A minibinder for an AMP-dependent ligase C-terminal domain-containing protein

A surface that mixes hydrocarbon with charge poses a double problem: a partner must cover the nonpolar groups while compensating the charged ones for the water they lose. The site considered here, on an AMP-dependent ligase C-terminal domain-containing protein from Alphaproteobacteria, sets leucine and valine among carboxylates and arginines.

Target sequence: MRVSEFEQAVLDKEEVVIRIRAPLATVLDDYDYERQASSSTSVTDWLENRILPKLKGSQVAVVDGNGQAPHGRTKLATLRATYER

Starting binder, 87 residues: MSLAEVFIRVLREAYREGGRSAAEMAREAVRVVRREMRRRGLRRVSERKLRAYAVFAYLYVMAEESGDPEEARDEFRRFLAAMRGLR

Modelled complex:
């Protein structure tokens, strides 16, 4: 899938906004997980386990509900909550 | 006017007015868009999802205001792709 499709798939599955640092025409592996990542997982672990392996070497940023990058130790529960307030 | 255009207009106006945080502007844009969705009889969308779309629109407005037309175009395309998910 292309960059914007991947970003949308992540938004739909994980309820998190990411920005992949690659041209929009870049083709990435599919983001095809059955379940939402555990709310107790850290941003770093989530990125390493689910996101980075699919990006073919491209960098990625996470954007929280305040437009800021979360710390890597932030849990997904906390990150997801930034989109509610 | 499309819901995408509503998001962008609210955020651009708020950004240019100044004095508000990104979070405050995003919350206002979500309130305006939700009201418009109700008026049009569109299906409910979660607060989290609308707020995430507001973040996309905010990133576009930031790129537009920074005077980087290539970045603004890419952010707009990302935003429109995200907004298709409302249906």
């Amino acid at each position: 899938m292309r960059v914007s499709e991947f970003e949308q798939a992540v938004l739909d599955k994980e309820e998190v906004v990411i920005r992949i640092r690659a041209p929009l025409a870049t083709v990435l592996d599919d983001y095809d997980y059955e379940r939402q990542a555990s709310s107790s997982t850290s941003v770093t672990d989530w990125l390493e386990n689910r996101i980075l392996p699919k990006l073919k070497g491209s960098q990625v940023a996470v954007v929280d509900g305040n437009g800021q990058a979360p710390h890597g130790r932030t849990k997904l529960a906390t990150l997801r909550a930034t989109y509610e307030r | 006017m499309s819901l995408a255009e509503v998001f962008i207009r609210v955020l651009r106006e708020a950004y240019r007015e100044g004095g508000r945080s990104a979070a405050e502007m995003a919350r206002e844009a979500v309130r305006v868009v939700r009201r418009e969705m109700r008026r049009r009889g569109l299906r409910r969308v979660s607060e989290r999802k609308l707020r995430a779309y507001a973040v996309f629109a905010y990133l576009y407005v930031m790129a537009e205001e920074s005077g980087d037309p290539e970045e603004a175009r890419d952010e707009f395309r990302r935003f429109l792709a995200a907004m298709r998910g409302l249906r």

All structures are computed, and each mutation's effect is inferred from them rather than measured.

At the outset, helix 3 of the binder lays Ala52, Tyr53, Val55, Phe56 and Leu59 across a patch formed by target Leu11, Val17 and Val63. Binder Arg48 and Lys49 pair with nearby target acids, while on helix 4, Glu75 and Arg78 form salt bridges to target Arg19 and Glu7, respectively. All mutations are in the binder, and each design is compared with its parent sequence, the best found up to that point.

Design 1. The predicted binding outcome for valine 55 to isoleucine and arginine 78 to tyrosine is a large loss against the parent sequence. Val55 rests against target Val17, Val63 and Gly65, while Arg78 pairs with target Glu7 and hydrogen-bonds to the Ile20 backbone. The mutant cannot be placed reliably, so crowding by isoleucine and loss of the positive charge are only possible causes.

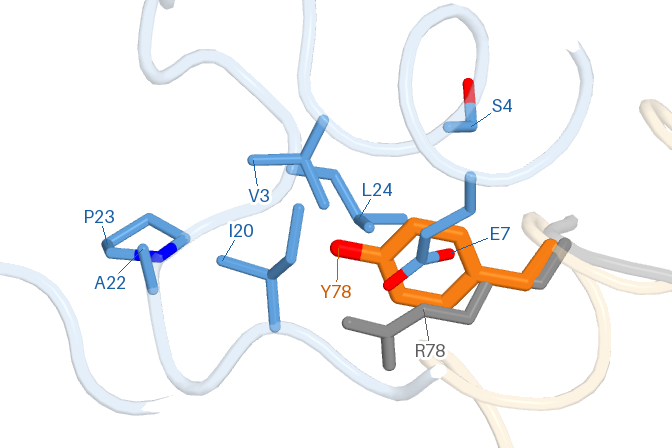
Arginine 78 (gray) to tyrosine (orange), overlaid on the parent's pose, with target residues including Glu7, Ile20 and Leu24 in blue. Here and below, any dashes link polar atoms that lie close in one sampled model; the text goes by what most predictions agree on, which may be fewer bonds.

Design 2. Carrying glutamate 71 to leucine and glutamate 75 to tyrosine, the binder is greatly impaired in predicted binding. On helix 4, Glu71 has no lasting target contact, but Glu75 pairs with target Arg19. Removing that ion pair is the likelier cause, although no dependable bound structure emerges.

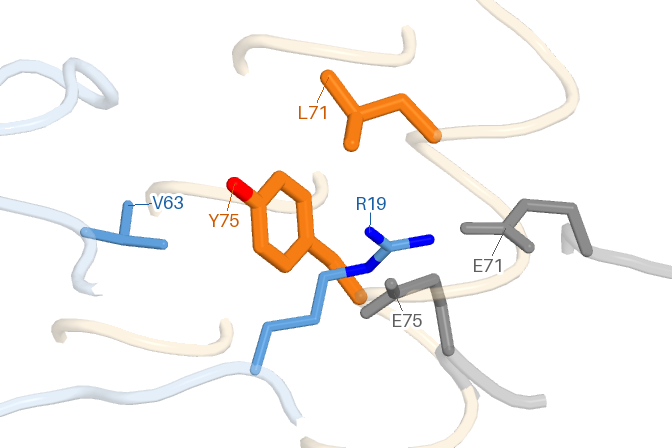
Glutamate 75 to tyrosine and glutamate 71 to leucine, with target Arg19 and Val63.

Design 3. Following alanine 23 to isoleucine and glutamate 71 to proline, the complex shows impaired computed binding. Ala23, on helix 2, only grazes target Asn66. Isoleucine adds bulk there and proline may disturb helix 4, but the mutant's placement is too uncertain to support either explanation.

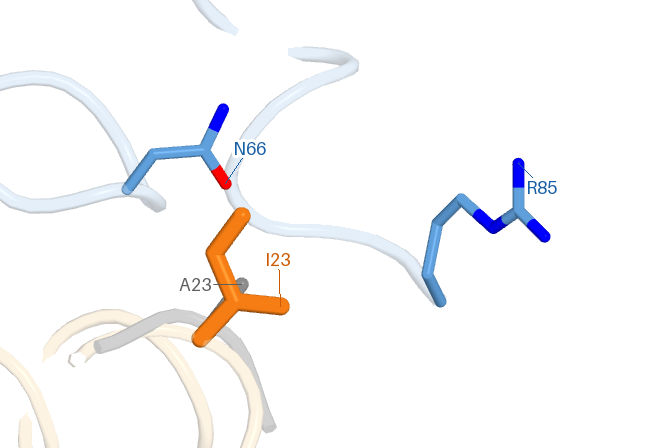
Alanine 23 to isoleucine, with target Asn66 and Arg85.

Design 4. With arginine 77 to glutamate and alanine 81 to threonine, the binder is predicted to bind much more tightly. On helix 4, Ala81 scarcely reaches target Ser4 and Gln8, whereas threonine packs against both and makes a backbone hydrogen bond to Gln8. Position 77 stays against target Leu24 with its charge reversed, and binder Glu47 gains contact with target Glu84. Threonine's closer fit plausibly helps, though neither mutation is tested alone. Both are carried forward.

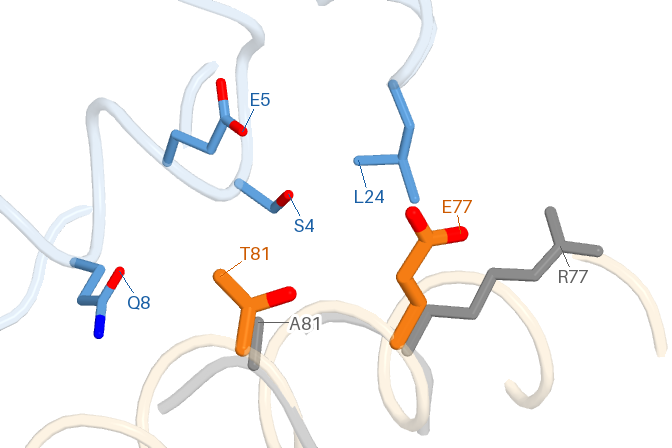
Alanine 81 to threonine and arginine 77 to glutamate, with target Ser4, Glu5, Gln8 and Leu24.

Design 5. For arginine 20 to leucine and leucine 59 to tyrosine, expected affinity improves over the parent sequence. Loop position 20 makes no steady target contact in either form. In this parent, Leu59 touches target Arg19; the larger ring spans Arg19 and Val63, which may explain the gain. Neighbors adjust too: binder Arg48 and Arg51 add packing, while Val55 and Phe56 give some up. Both mutations join the parent sequence.

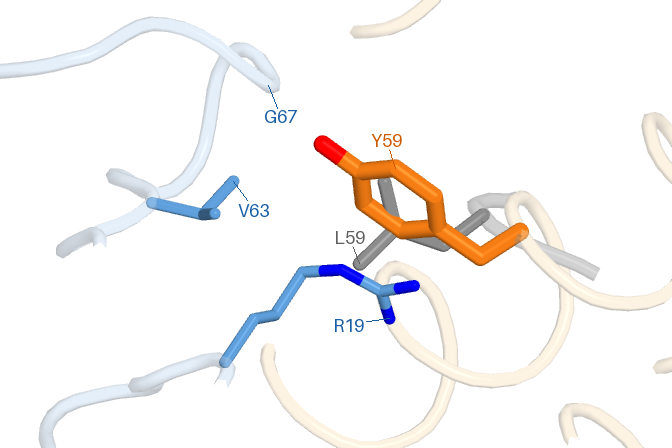
Leucine 59 to tyrosine, with target Arg19, Val63 and Gly67.

Design 6. The computed binding outcome for methionine 37 to arginine and glutamate 47 to leucine is a large loss. Position 37, on helix 2, stays out of the interface. On helix 3, Glu47 packs against target Glu84, whereas leucine only brushes Tyr83 and Glu84, and binder Arg48 loses its contact with target Tyr83. Both mutations make the binder more positive, which may unsettle an already arginine-rich region.

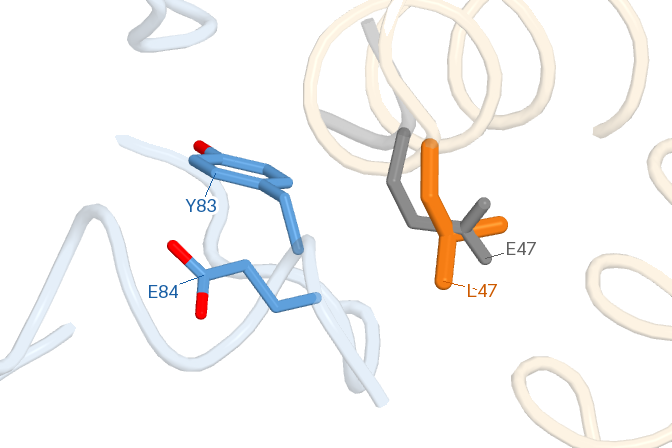
Glutamate 47 to leucine, with target Tyr83 and Glu84.

Design 7. Carrying glutamate 47 to lysine and alanine 52 to valine, the binder is severely impaired in modelled binding. Lys47 leaves target Glu84 and skims Tyr83. Val52 extends alanine's contact with target Leu11 to Val17 and Tyr83, but binder Tyr53 comes off Leu11 and Lys49 loses its salt bridge to target Asp12. The added bulk may displace helix 3, and the charge reversal may also contribute.

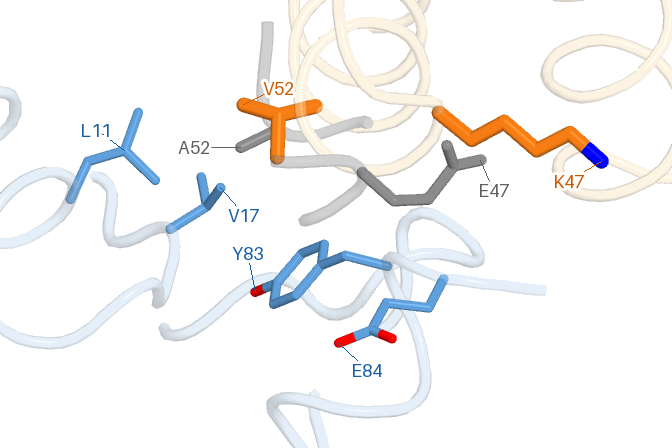
Alanine 52 to valine and glutamate 47 to lysine, with target Leu11, Val17, Tyr83 and Glu84.

Design 8. Following alanine 22 to glutamate and arginine 48 to tyrosine, the complex shows much weaker predicted binding. Position 22 remains at the fringe of the target's Asn66 loop. Arg48 forms salt bridges to target Glu15 and Glu84; tyrosine hydrogen-bonds to Glu15 and retains packing against Tyr83. A neutral hydroxyl is probably a poor substitute for a cation between these acids.

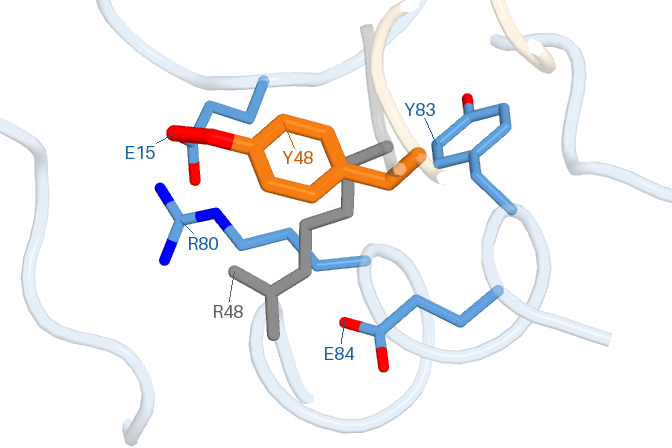
Arginine 48 to tyrosine, with target Glu15, Arg80, Tyr83 and Glu84.

Design 9. With alanine 23 to arginine and tyrosine 59 to valine, the binder is expected to bind far less tightly. In the parent sequence, Ala23 sits against target Asn66 and Tyr59 covers target Arg19 and Val63. Valine may be too short to replace the ring, but the mutant yields no trustworthy complex to inspect.

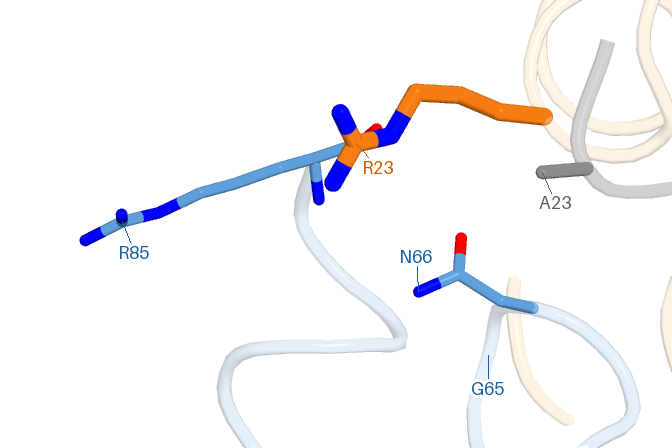
Alanine 23 to arginine, with target Gly65, Asn66 and Arg85.

Design 10. For glutamate 75 to arginine and arginine 78 to lysine, predicted affinity declines steeply. The new contacts are unresolved. Arg75 would confront target Arg19 with a like charge, replacing a salt bridge. Lys78 remains positive, but may be unable to engage target Glu7 and the Ile20 backbone together as arginine does.

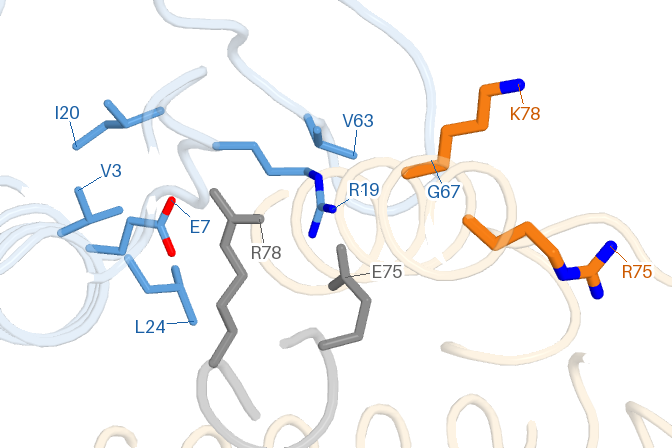
Arginine 78 to lysine and glutamate 75 to arginine, overlaid on the parent's pose, with target Glu7, Arg19, Ile20 and Leu24.

Design 11. The modelled binding outcome for phenylalanine 56 to methionine and tyrosine 59 to glutamate is a large loss. Met56 preserves contact with target Val17 and adds Arg19. Glu59 hardly reaches target Arg19 or Val63, and binder Thr81 loses its hydrogen bond to target Ser4. Trading aromatic rings for flexible chains probably loosens the fit against the target's strands.

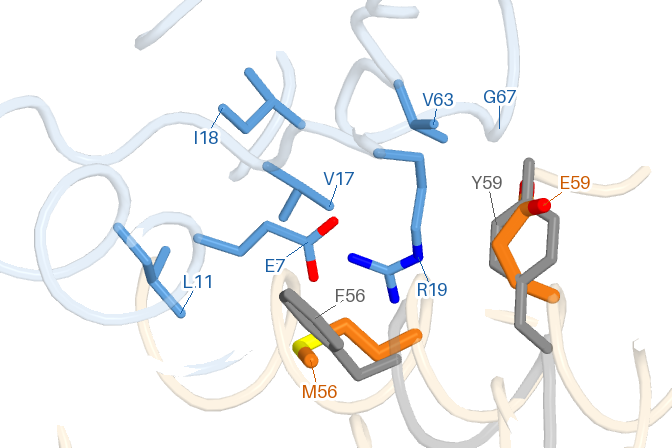
Phenylalanine 56 to methionine and tyrosine 59 to glutamate, with target Leu11, Val17, Arg19 and Val63.

Design 12. Carrying alanine 23 to arginine and glutamate 47 to aspartate, the binder is essentially unchanged in predicted binding, and the parent sequence stands. Arg23 keeps contact with target Asn66 and adds a hydrogen bond to the Arg85 backbone. Asp47 leaves target Glu84 and only grazes Tyr83. Unless the effects cancel, this suggests that charge matters more than packing at position 47, and that Val59 is the main liability in design 9.

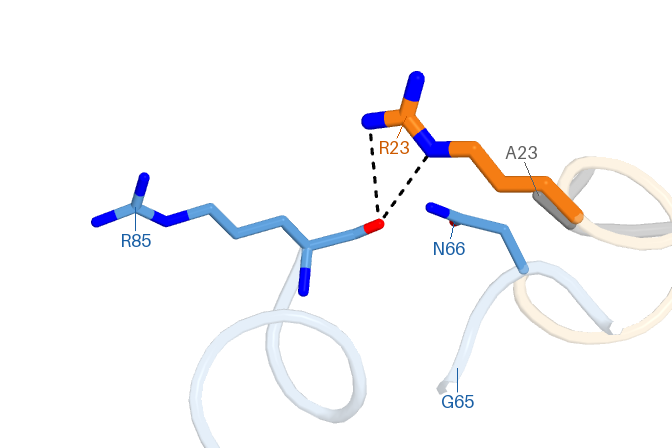
Alanine 23 to arginine, shown with target Gly65, Asn66 and Arg85.

Design 13. Following arginine 51 to tyrosine and glutamate 75 to aspartate, the complex shows greatly impaired computed binding. Asp75 preserves the salt bridge to target Arg19. Arg51, on helix 3, hydrogen-bonds to target Asn66 and the backbones of Gly65 and Arg85, whereas tyrosine merely lies against Tyr83 and Glu84. Loss of that network is the more apparent cause.

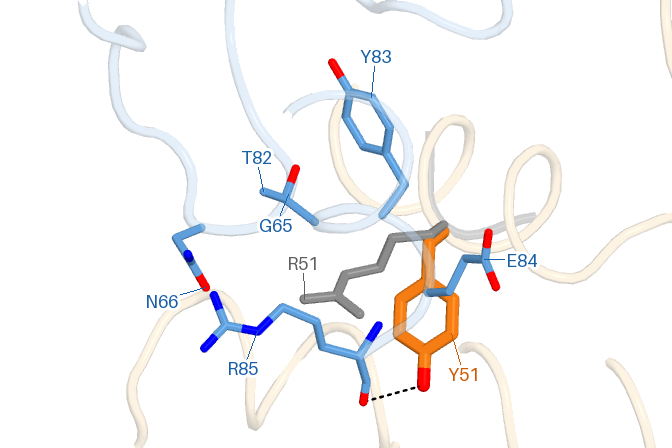
Arginine 51 to tyrosine, with target Gly65, Asn66, Tyr83, Glu84 and Arg85.

Design 14. With tyrosine 59 to aspartate and glutamate 77 to arginine, the binder is predicted to bind much less tightly. Asp59 exchanges the ring's packing for a salt bridge to target Arg19, and the restored Arg77 still touches target Leu24. The ion pair apparently cannot repay the lost packing, although the reversion may share the cost.

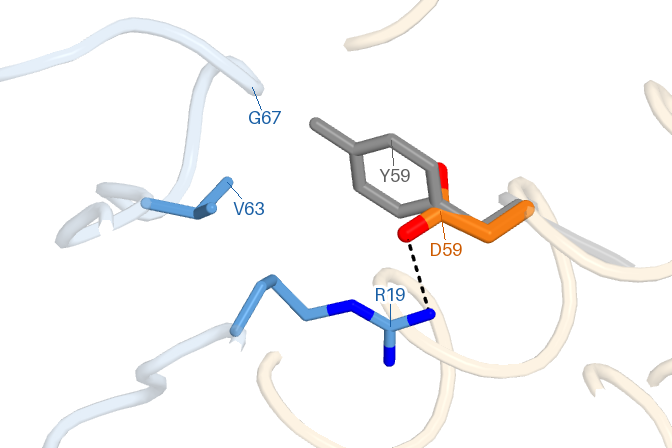
Tyrosine 59 to aspartate, with target Arg19, Val63 and Gly67.

Design 15. For arginine 48 to glutamate and arginine 78 to histidine, expected affinity falls far below that of the parent sequence. No reliable binding geometry results. Glu48 would presumably repel target Glu15 and Glu84, and the shorter, mostly neutral histidine is unlikely to sustain the salt bridge to target Glu7.

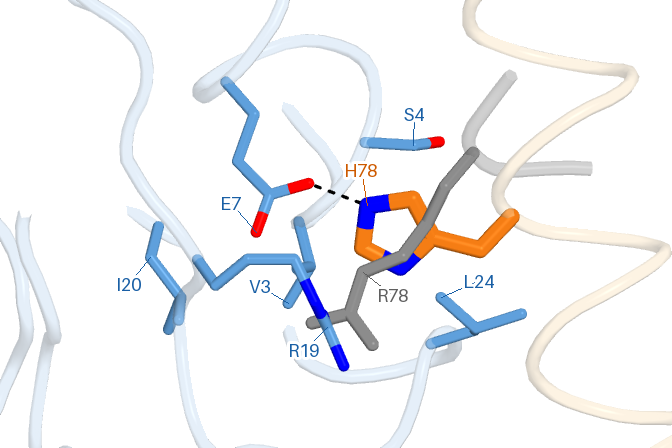
Arginine 78 to histidine, with target Glu7, Arg19, Ile20 and Leu24.

Design 16. The predicted binding outcome for tyrosine 59 to leucine and threonine 81 to alanine is a large loss. Leucine still meets target Arg19 and Val63, and binder Val55 and Phe56 recover packing. Alanine, however, forfeits threonine's hydrogen bond to target Ser4 and its contacts with Glu5 and Gln8. This points toward position 81 without isolating it.

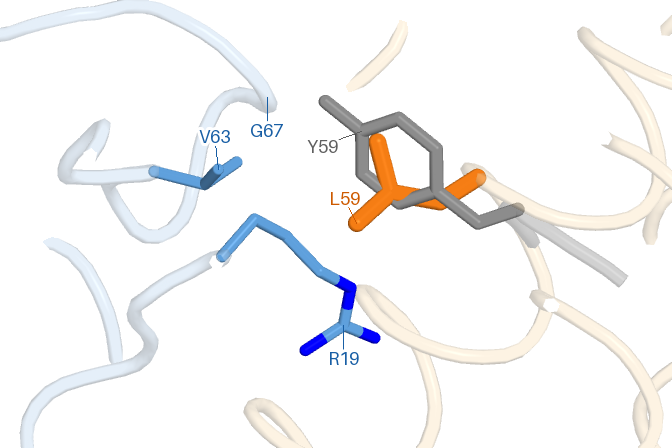
Tyrosine 59 to leucine, with target Arg19, Val63 and Gly67.

The best sequence overall is design 5, which carries Leu20, Tyr59, Glu77 and Thr81. Its interface is modelled with confidence, and its predicted binding is far better than that of the starting binder.

Final sequence: MSLAEVFIRVLREAYREGGLSAAEMAREAVRVVRREMRRRGLRRVSERKLRAYAVFAYYYVMAEESGDPEEARDEFERFLTAMRGLR

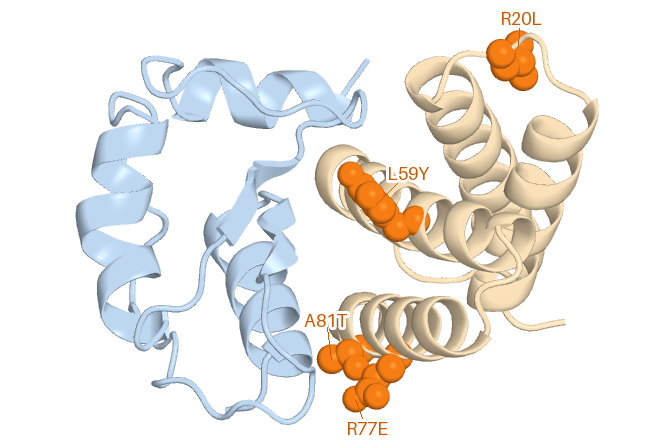
The final complex, with the target pale blue, the binder pale orange and side chains that differ from the start as orange spheres.

The predictions favor a binder with a nonpolar center and closely matched polar edges. At the center, a small Ala52 and aromatic Tyr53, Phe56 and Tyr59 cover target Leu11, Val17, Val63 and the side of Arg19. At one edge, binder Arg48 and Lys49 meet target Glu15, Glu84 and Asp12, while binder Arg51 hydrogen-bonds to the target's loops. On helix 4, the preference is for an acid at 75 facing target Arg19, arginine at 78 facing target Glu7, and threonine at 81 beside target Ser4 and Gln8.

The same predictions disfavor replacing the arginines at 48, 51 and 78, removing the negative charge at 47 or 75, enlarging Ala52, or placing a short or acidic side chain at 59. Because the mutations come in pairs, each single-position preference remains an inference.